User: The target is the addiction module toxin RelE from Thiotrichales.

Target sequence: MWQTVTETPTFSKIADKFLDEVTKEELIEYIANNPTAGDIIQGTGGCRKLRWKRAGTGKSSGIRTIYYFYNEQNPIYLLLAYPKSVIDNITDETKNILKQSVSKLKGGML

Starting nanobody, numbered sequentially along the chain: DVQLVESGGGLVQPGGSLRLSCAASESTSRIYSMAWYRQGPGEQRELVAVIYSSGSLEYADSVKGRFTISRDNAKNMVYLLMSNLRPEDTAVYYCNRLFRSPWGQGTQVTVSS

Model: Structures and outcomes alike are computed, with a model's judgment of the interface standing in for any measurement.

User: What does the nanobody mutation Phe99Ile do in the first round?

Model: Phe99, in CDR3, rests against target Trp2, Glu29 and Ala32 and shares a backbone hydrogen bond with target Val5. Isoleucine ranks far worse. No reliable binding pose emerges, perhaps because a short, branched side chain cannot cover the surface that the ring does.

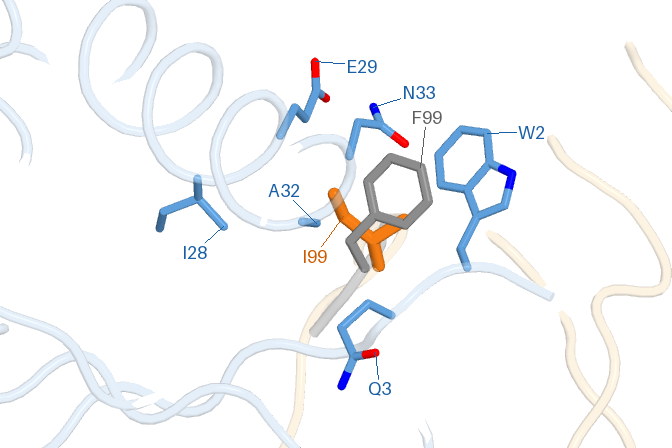
Phe99Ile, with the old side chain gray, the new one orange, and target Trp2, Glu29 and Ala32 among the blue residues. The close-ups each come from a single predicted structure, whose polar contacts are dashed; some don't hold up in repeat predictions, and the text doesn't count them.

User: What about Ile31Val, Ser53Leu and Phe99Asn together?

Model: Ile31 in CDR1 touches target Glu21, Ser53 in CDR2 has no consistent partner, and Phe99 lies against the target's Trp2 patch. The trio is predicted to destabilize the complex greatly. The model cannot place the nanobody with confidence. Losing the ring is a plausible cause, but the mutations are not separated.

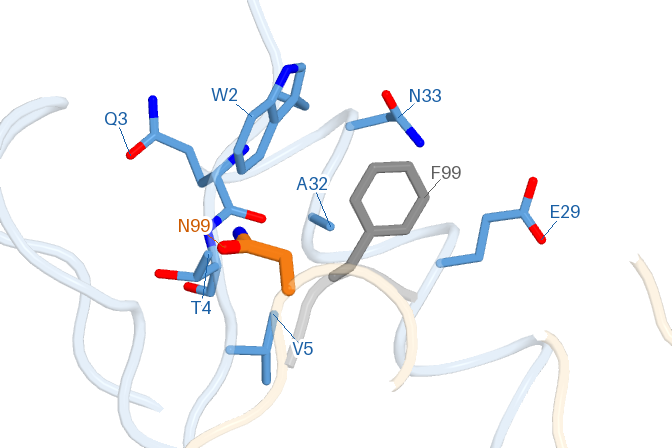
Phe99Asn, overlaid on the earlier design's pose, near target Trp2, Glu29 and Ala32.

User: How does Pro102Ile fare?

Model: Pro102 in CDR3 only grazes target Thr6. Replacing it is expected to hurt badly, and the pose becomes uncertain. So faint a contact hardly explains this; proline's rigidity may shape the loop.

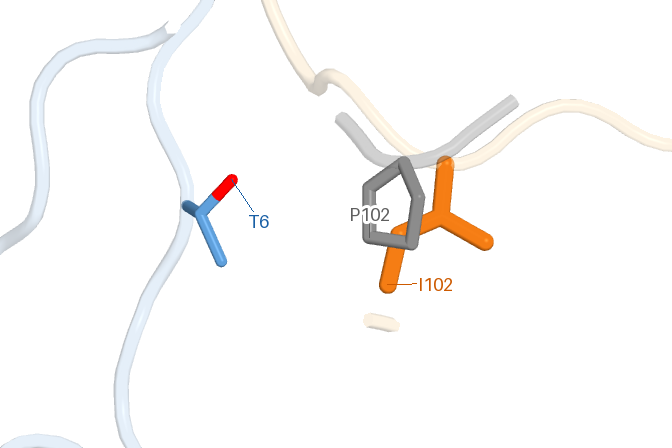
Pro102Ile beside target Thr6.

User: And Ser101Thr?

Model: Ser101 in CDR3 sits against target Thr4, pairs its backbone with Val5 and hydrogen-bonds to Thr6. Threonine is far inferior by the score, with no dependable pose. It keeps a hydroxyl, so its extra methyl may crowd the target's strand.

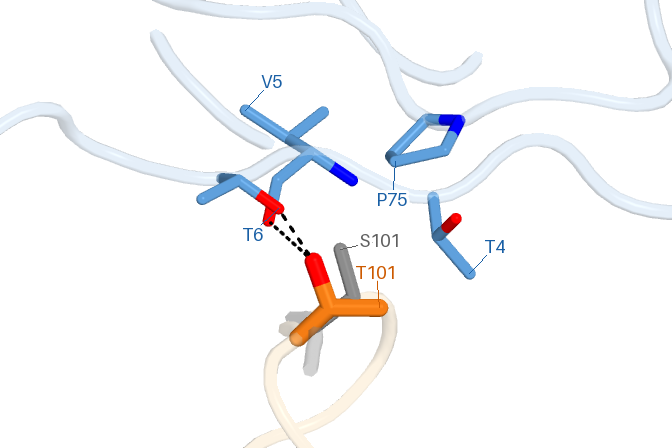
Ser101Thr with target Thr4, Val5, Thr6 and Pro75.

User: What happens with Ile31His?

Model: Ile31 leans on target Glu21. Histidine ranks better, and this design becomes the incumbent. His31 only brushes target Glu25, but that glutamate gains hydrogen bonds to the backbone and side chain of binder Ser33 while losing its salt bridge to binder Arg100. The benefit may come from this exchange of partners.

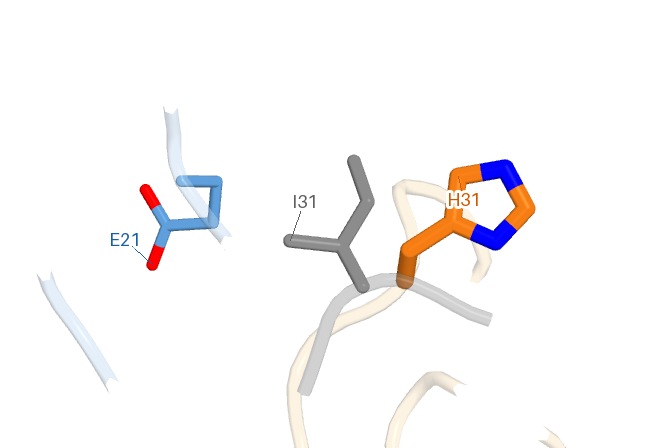
Ile31His near target Glu21.

User: What does Arg100Met do to that incumbent?

Model: Arg100 in CDR3 forms a salt bridge with target Glu7 and lies against Ile28, close to the target's similarly charged Lys24. Methionine is expected to reduce affinity sharply. No trustworthy pose results, suggesting that the salt bridge outweighs any repulsion from the lysine.

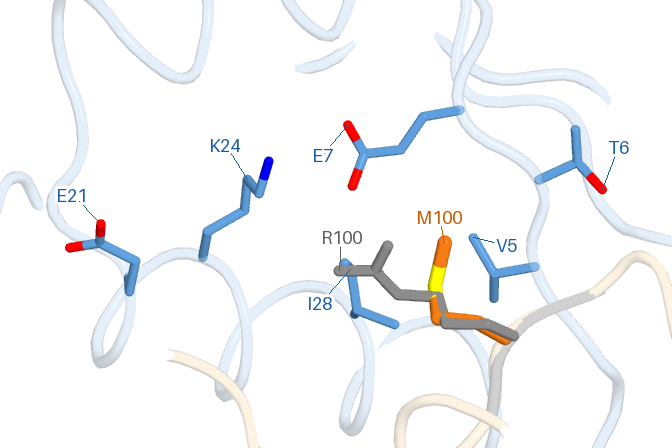
Arg100Met among target Glu7, Lys24 and Ile28.

User: How about Ser101Gly?

Model: Ser101 runs along target Thr4, Val5 and Thr6. Glycine ranks much worse and leaves the pose unresolved. It removes the hydroxyl and probably loosens a backbone that needs to align with the target's strand.

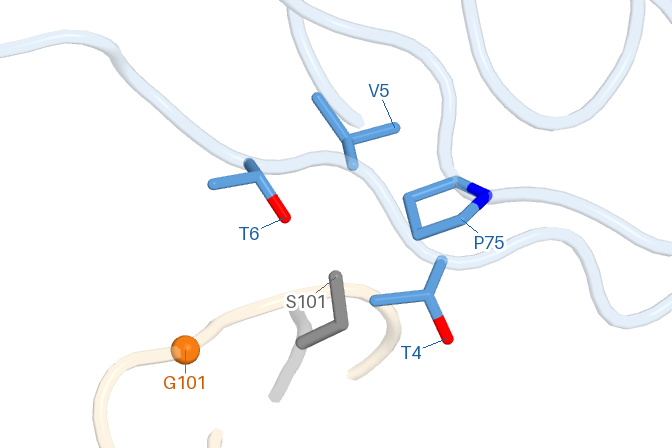
Ser101Gly alongside target Thr4, Val5 and Thr6.

User: And Phe99Leu?

Model: The Phe99 ring contacts target Trp2, Glu29 and Ala32. Leucine is predicted to destabilize the complex severely, and no clear pose is found. With isoleucine also failing, hydrophobicity alone seems insufficient, and the flat aromatic shape probably matters.

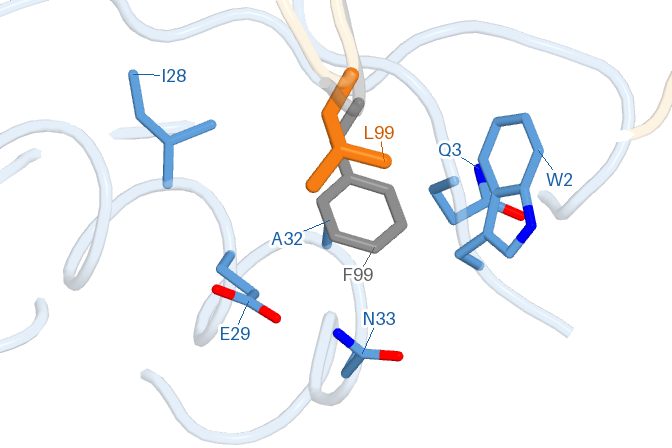
Phe99Leu facing target Trp2, Glu29 and Ala32.

User: What comes of combining Tyr52Lys, Leu98Asn and Ser101Arg?

Model: Tyr52 in CDR2 and Leu98 in CDR3 both skim target Glu29, while Ser101 holds target Thr4 through Thr6. The combination ranks far worse. The nanobody shifts: Lys52 meets target Trp2, Asn98 hydrogen-bonds to target Glu25, and Arg101 has no stable partner. Binder His31 and Tyr32 gain contacts on the target's helix, but Ser33 loses its bonds there. Losing the strand pairing at position 101 may outweigh the gains, though no mutation is isolated.

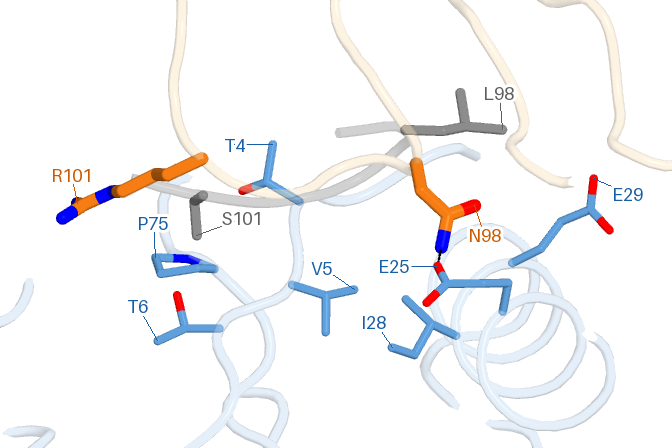
Ser101Arg and Leu98Asn with target Thr4, Val5, Thr6, Glu25 and Glu29.

User: What about Arg30Lys, His31Ile and Leu57Ile?

Model: Arg30 in CDR1 and Leu57 in CDR2 make no lasting target contact, and His31 lightly touches target Glu25. This design is superior by the score and becomes the incumbent. Lys30 just reaches target Glu21, while neither isoleucine engages steadily, so the contacts do not explain the gain. Binder Ser33 keeps its bonds to target Glu25, which evidently do not require the histidine.

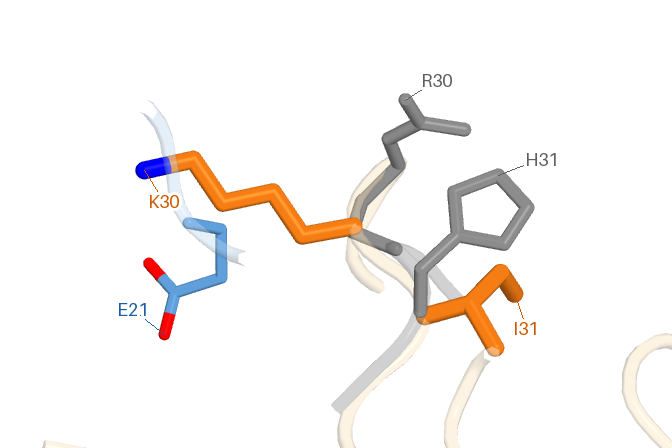
Arg30Lys and His31Ile near target Glu21.

User: How does Pro102Ser compare?

Model: Pro102 still makes only glancing contact with target Thr6. Serine is expected to hurt greatly. It finds no steady partner, and the neighboring framework residue Trp103 loses its packing against target Trp2 and Thr4. Both substitutions here fit the idea that proline positions its neighbors.

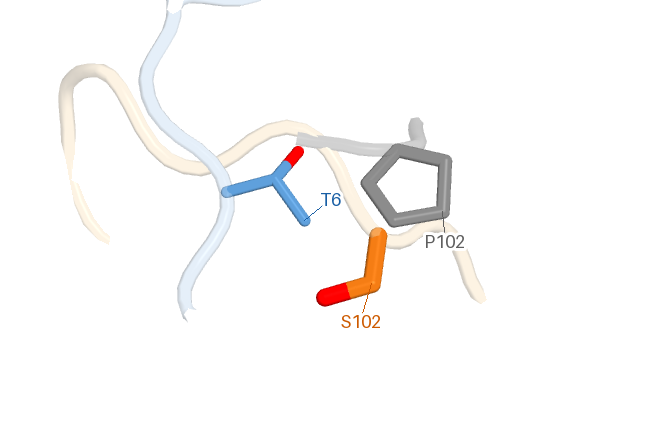
Pro102Ser beside target Thr6.

User: What does Ser101Gln do?

Model: Ser101 touches target Thr4 and hydrogen-bonds to Val5 and Thr6. A large reduction in affinity is expected with glutamine. It lies against target Thr4 and Pro75, but those hydrogen bonds vanish. Binder Trp103 also leaves target Thr4, and target Glu25 trades binder Ser33 for Arg100. The longer side chain probably prevents close backbone pairing.

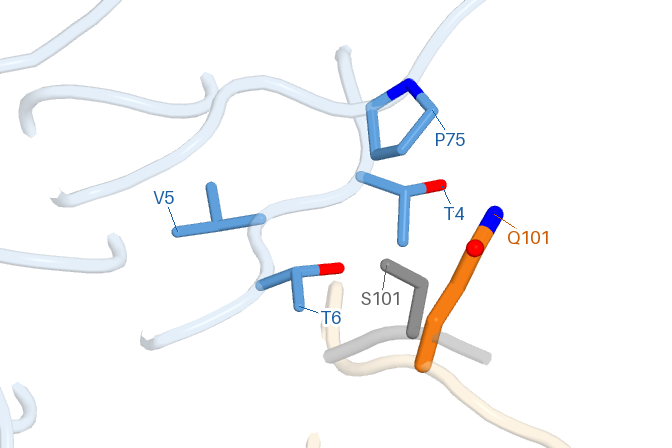
Ser101Gln with target Thr4, Val5, Thr6 and Pro75.

User: And Phe99Tyr?

Model: Phe99 covers target Trp2, Glu29 and Ala32, with its backbone bonded to Val5. Tyrosine is predicted to stabilize the complex and is carried forward in the new incumbent. It retains all those contacts and adds a hydrogen bond to target Asn33. The likely advantage is that it keeps the ring, which the other replacements lack, while offering a hydroxyl to a polar neighbor.

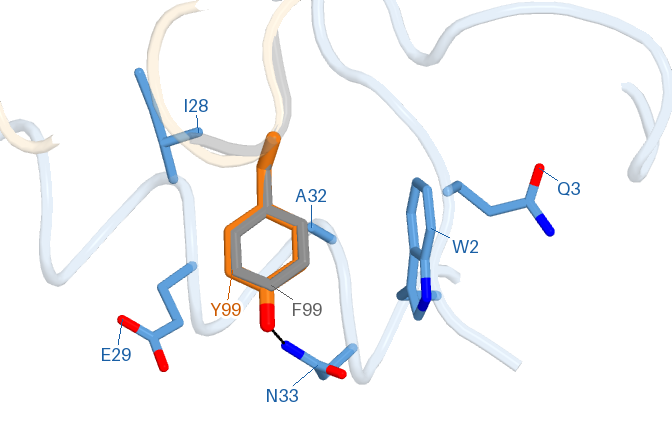
Phe99Tyr with target Trp2, Glu29, Ala32 and Asn33.

User: What happens with Tyr52Trp?

Model: Tyr52 scarcely reaches target Glu29. Tryptophan ranks far worse than the incumbent. It presses more fully against that glutamate, and binder Ser101 gains a backbone hydrogen bond to target Thr6. These added contacts leave the decline unexplained.

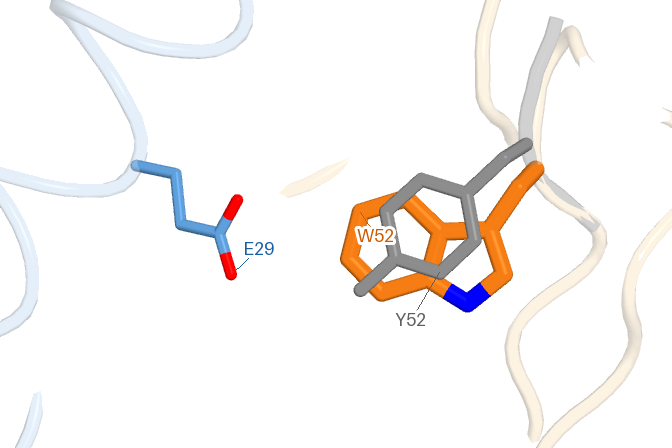
Tyr52Trp next to target Glu29.

User: How about Leu98Met?

Model: Leu98 has marginal contact with target Glu29. By the score, methionine is greatly inferior. It makes no consistent target contact, a small change for so large an effect. Leucine might help support the shape of CDR3.

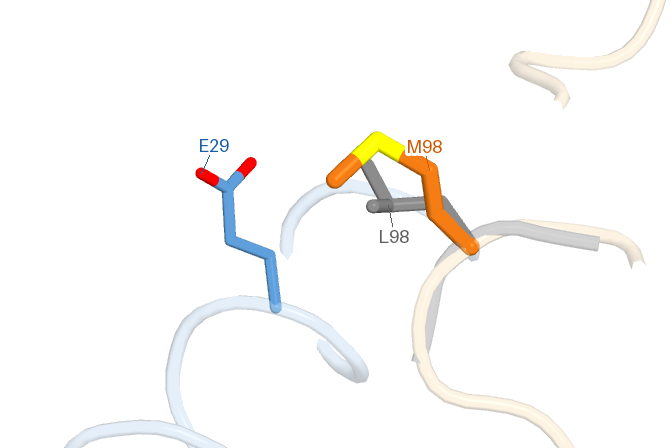
Leu98Met near target Glu29.

User: What does Arg100Asn do?

Model: Arg100 pairs with target Glu7 and rests on Ile28, near Lys24. Asparagine is predicted to destabilize the complex heavily, leaving no convincing pose. Polar and nonpolar replacements both fail here, which points to a need for arginine's charge, its reach, or both.

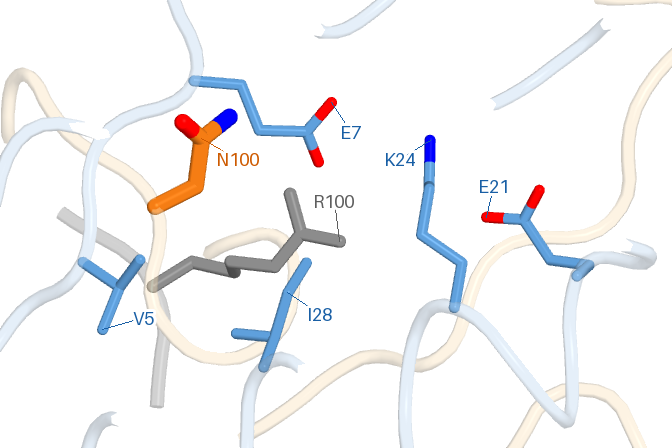
Arg100Asn among target Glu7, Lys24 and Ile28.

User: Which design ranks best overall?

Model: The best is the incumbent from the Phe99Tyr round: DVQLVESGGGLVQPGGSLRLSCAASESTSKIYSMAWYRQGPGEQRELVAVIYSSGSIEYADSVKGRFTISRDNAKNMVYLLMSNLRPEDTAVYYCNRLYRSPWGQGTQVTVSS

It differs from the start by Arg30Lys, Leu57Ile and Phe99Tyr, since position 31 returns to isoleucine. It ranks far better than the starting nanobody, and its interface is predicted with confidence.

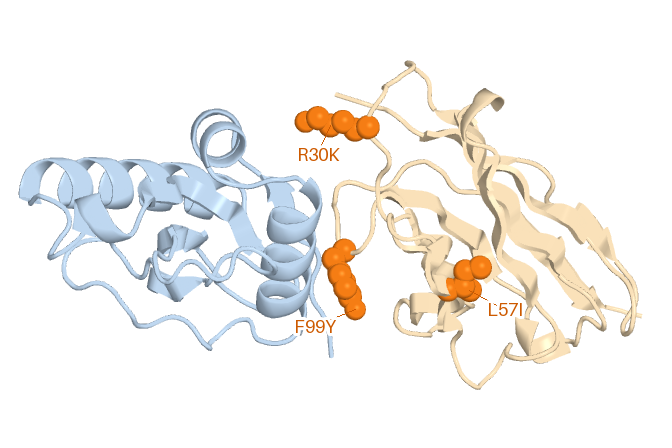
The whole final complex, with the target pale blue, the binder pale orange, and side chains that differ from the start as orange spheres.

User: What does this target want from a binder?

Model: The predictions favor a CDR3 whose backbone pairs with target Val5 through binder positions 99 and 101. Position 99 does best with an aromatic ring against target Trp2, Glu29 and Ala32, preferably tyrosine, which also reaches Asn33. Position 100 favors a long, positive arginine for target Glu7. Position 101 favors serine, small but able to hydrogen-bond to target Thr6, and proline at 102 appears to keep the segment in shape.

Around this core, the modelled framework packs Tyr37, Arg45, Leu47 and Trp103 against target Trp2. On the target's acidic helix, Glu21 meets binder Tyr32 and forms a salt bridge with binder Arg97, while Glu25 takes hydrogen bonds from binder Ser33.

The predictions argue against nonaromatic residues at binder position 99, neutral ones at 100, anything larger or smaller than serine at 101, and replacing Pro102. They also disfavor tryptophan at 52 and methionine at 98, so a residue with little target contact is not necessarily free to change.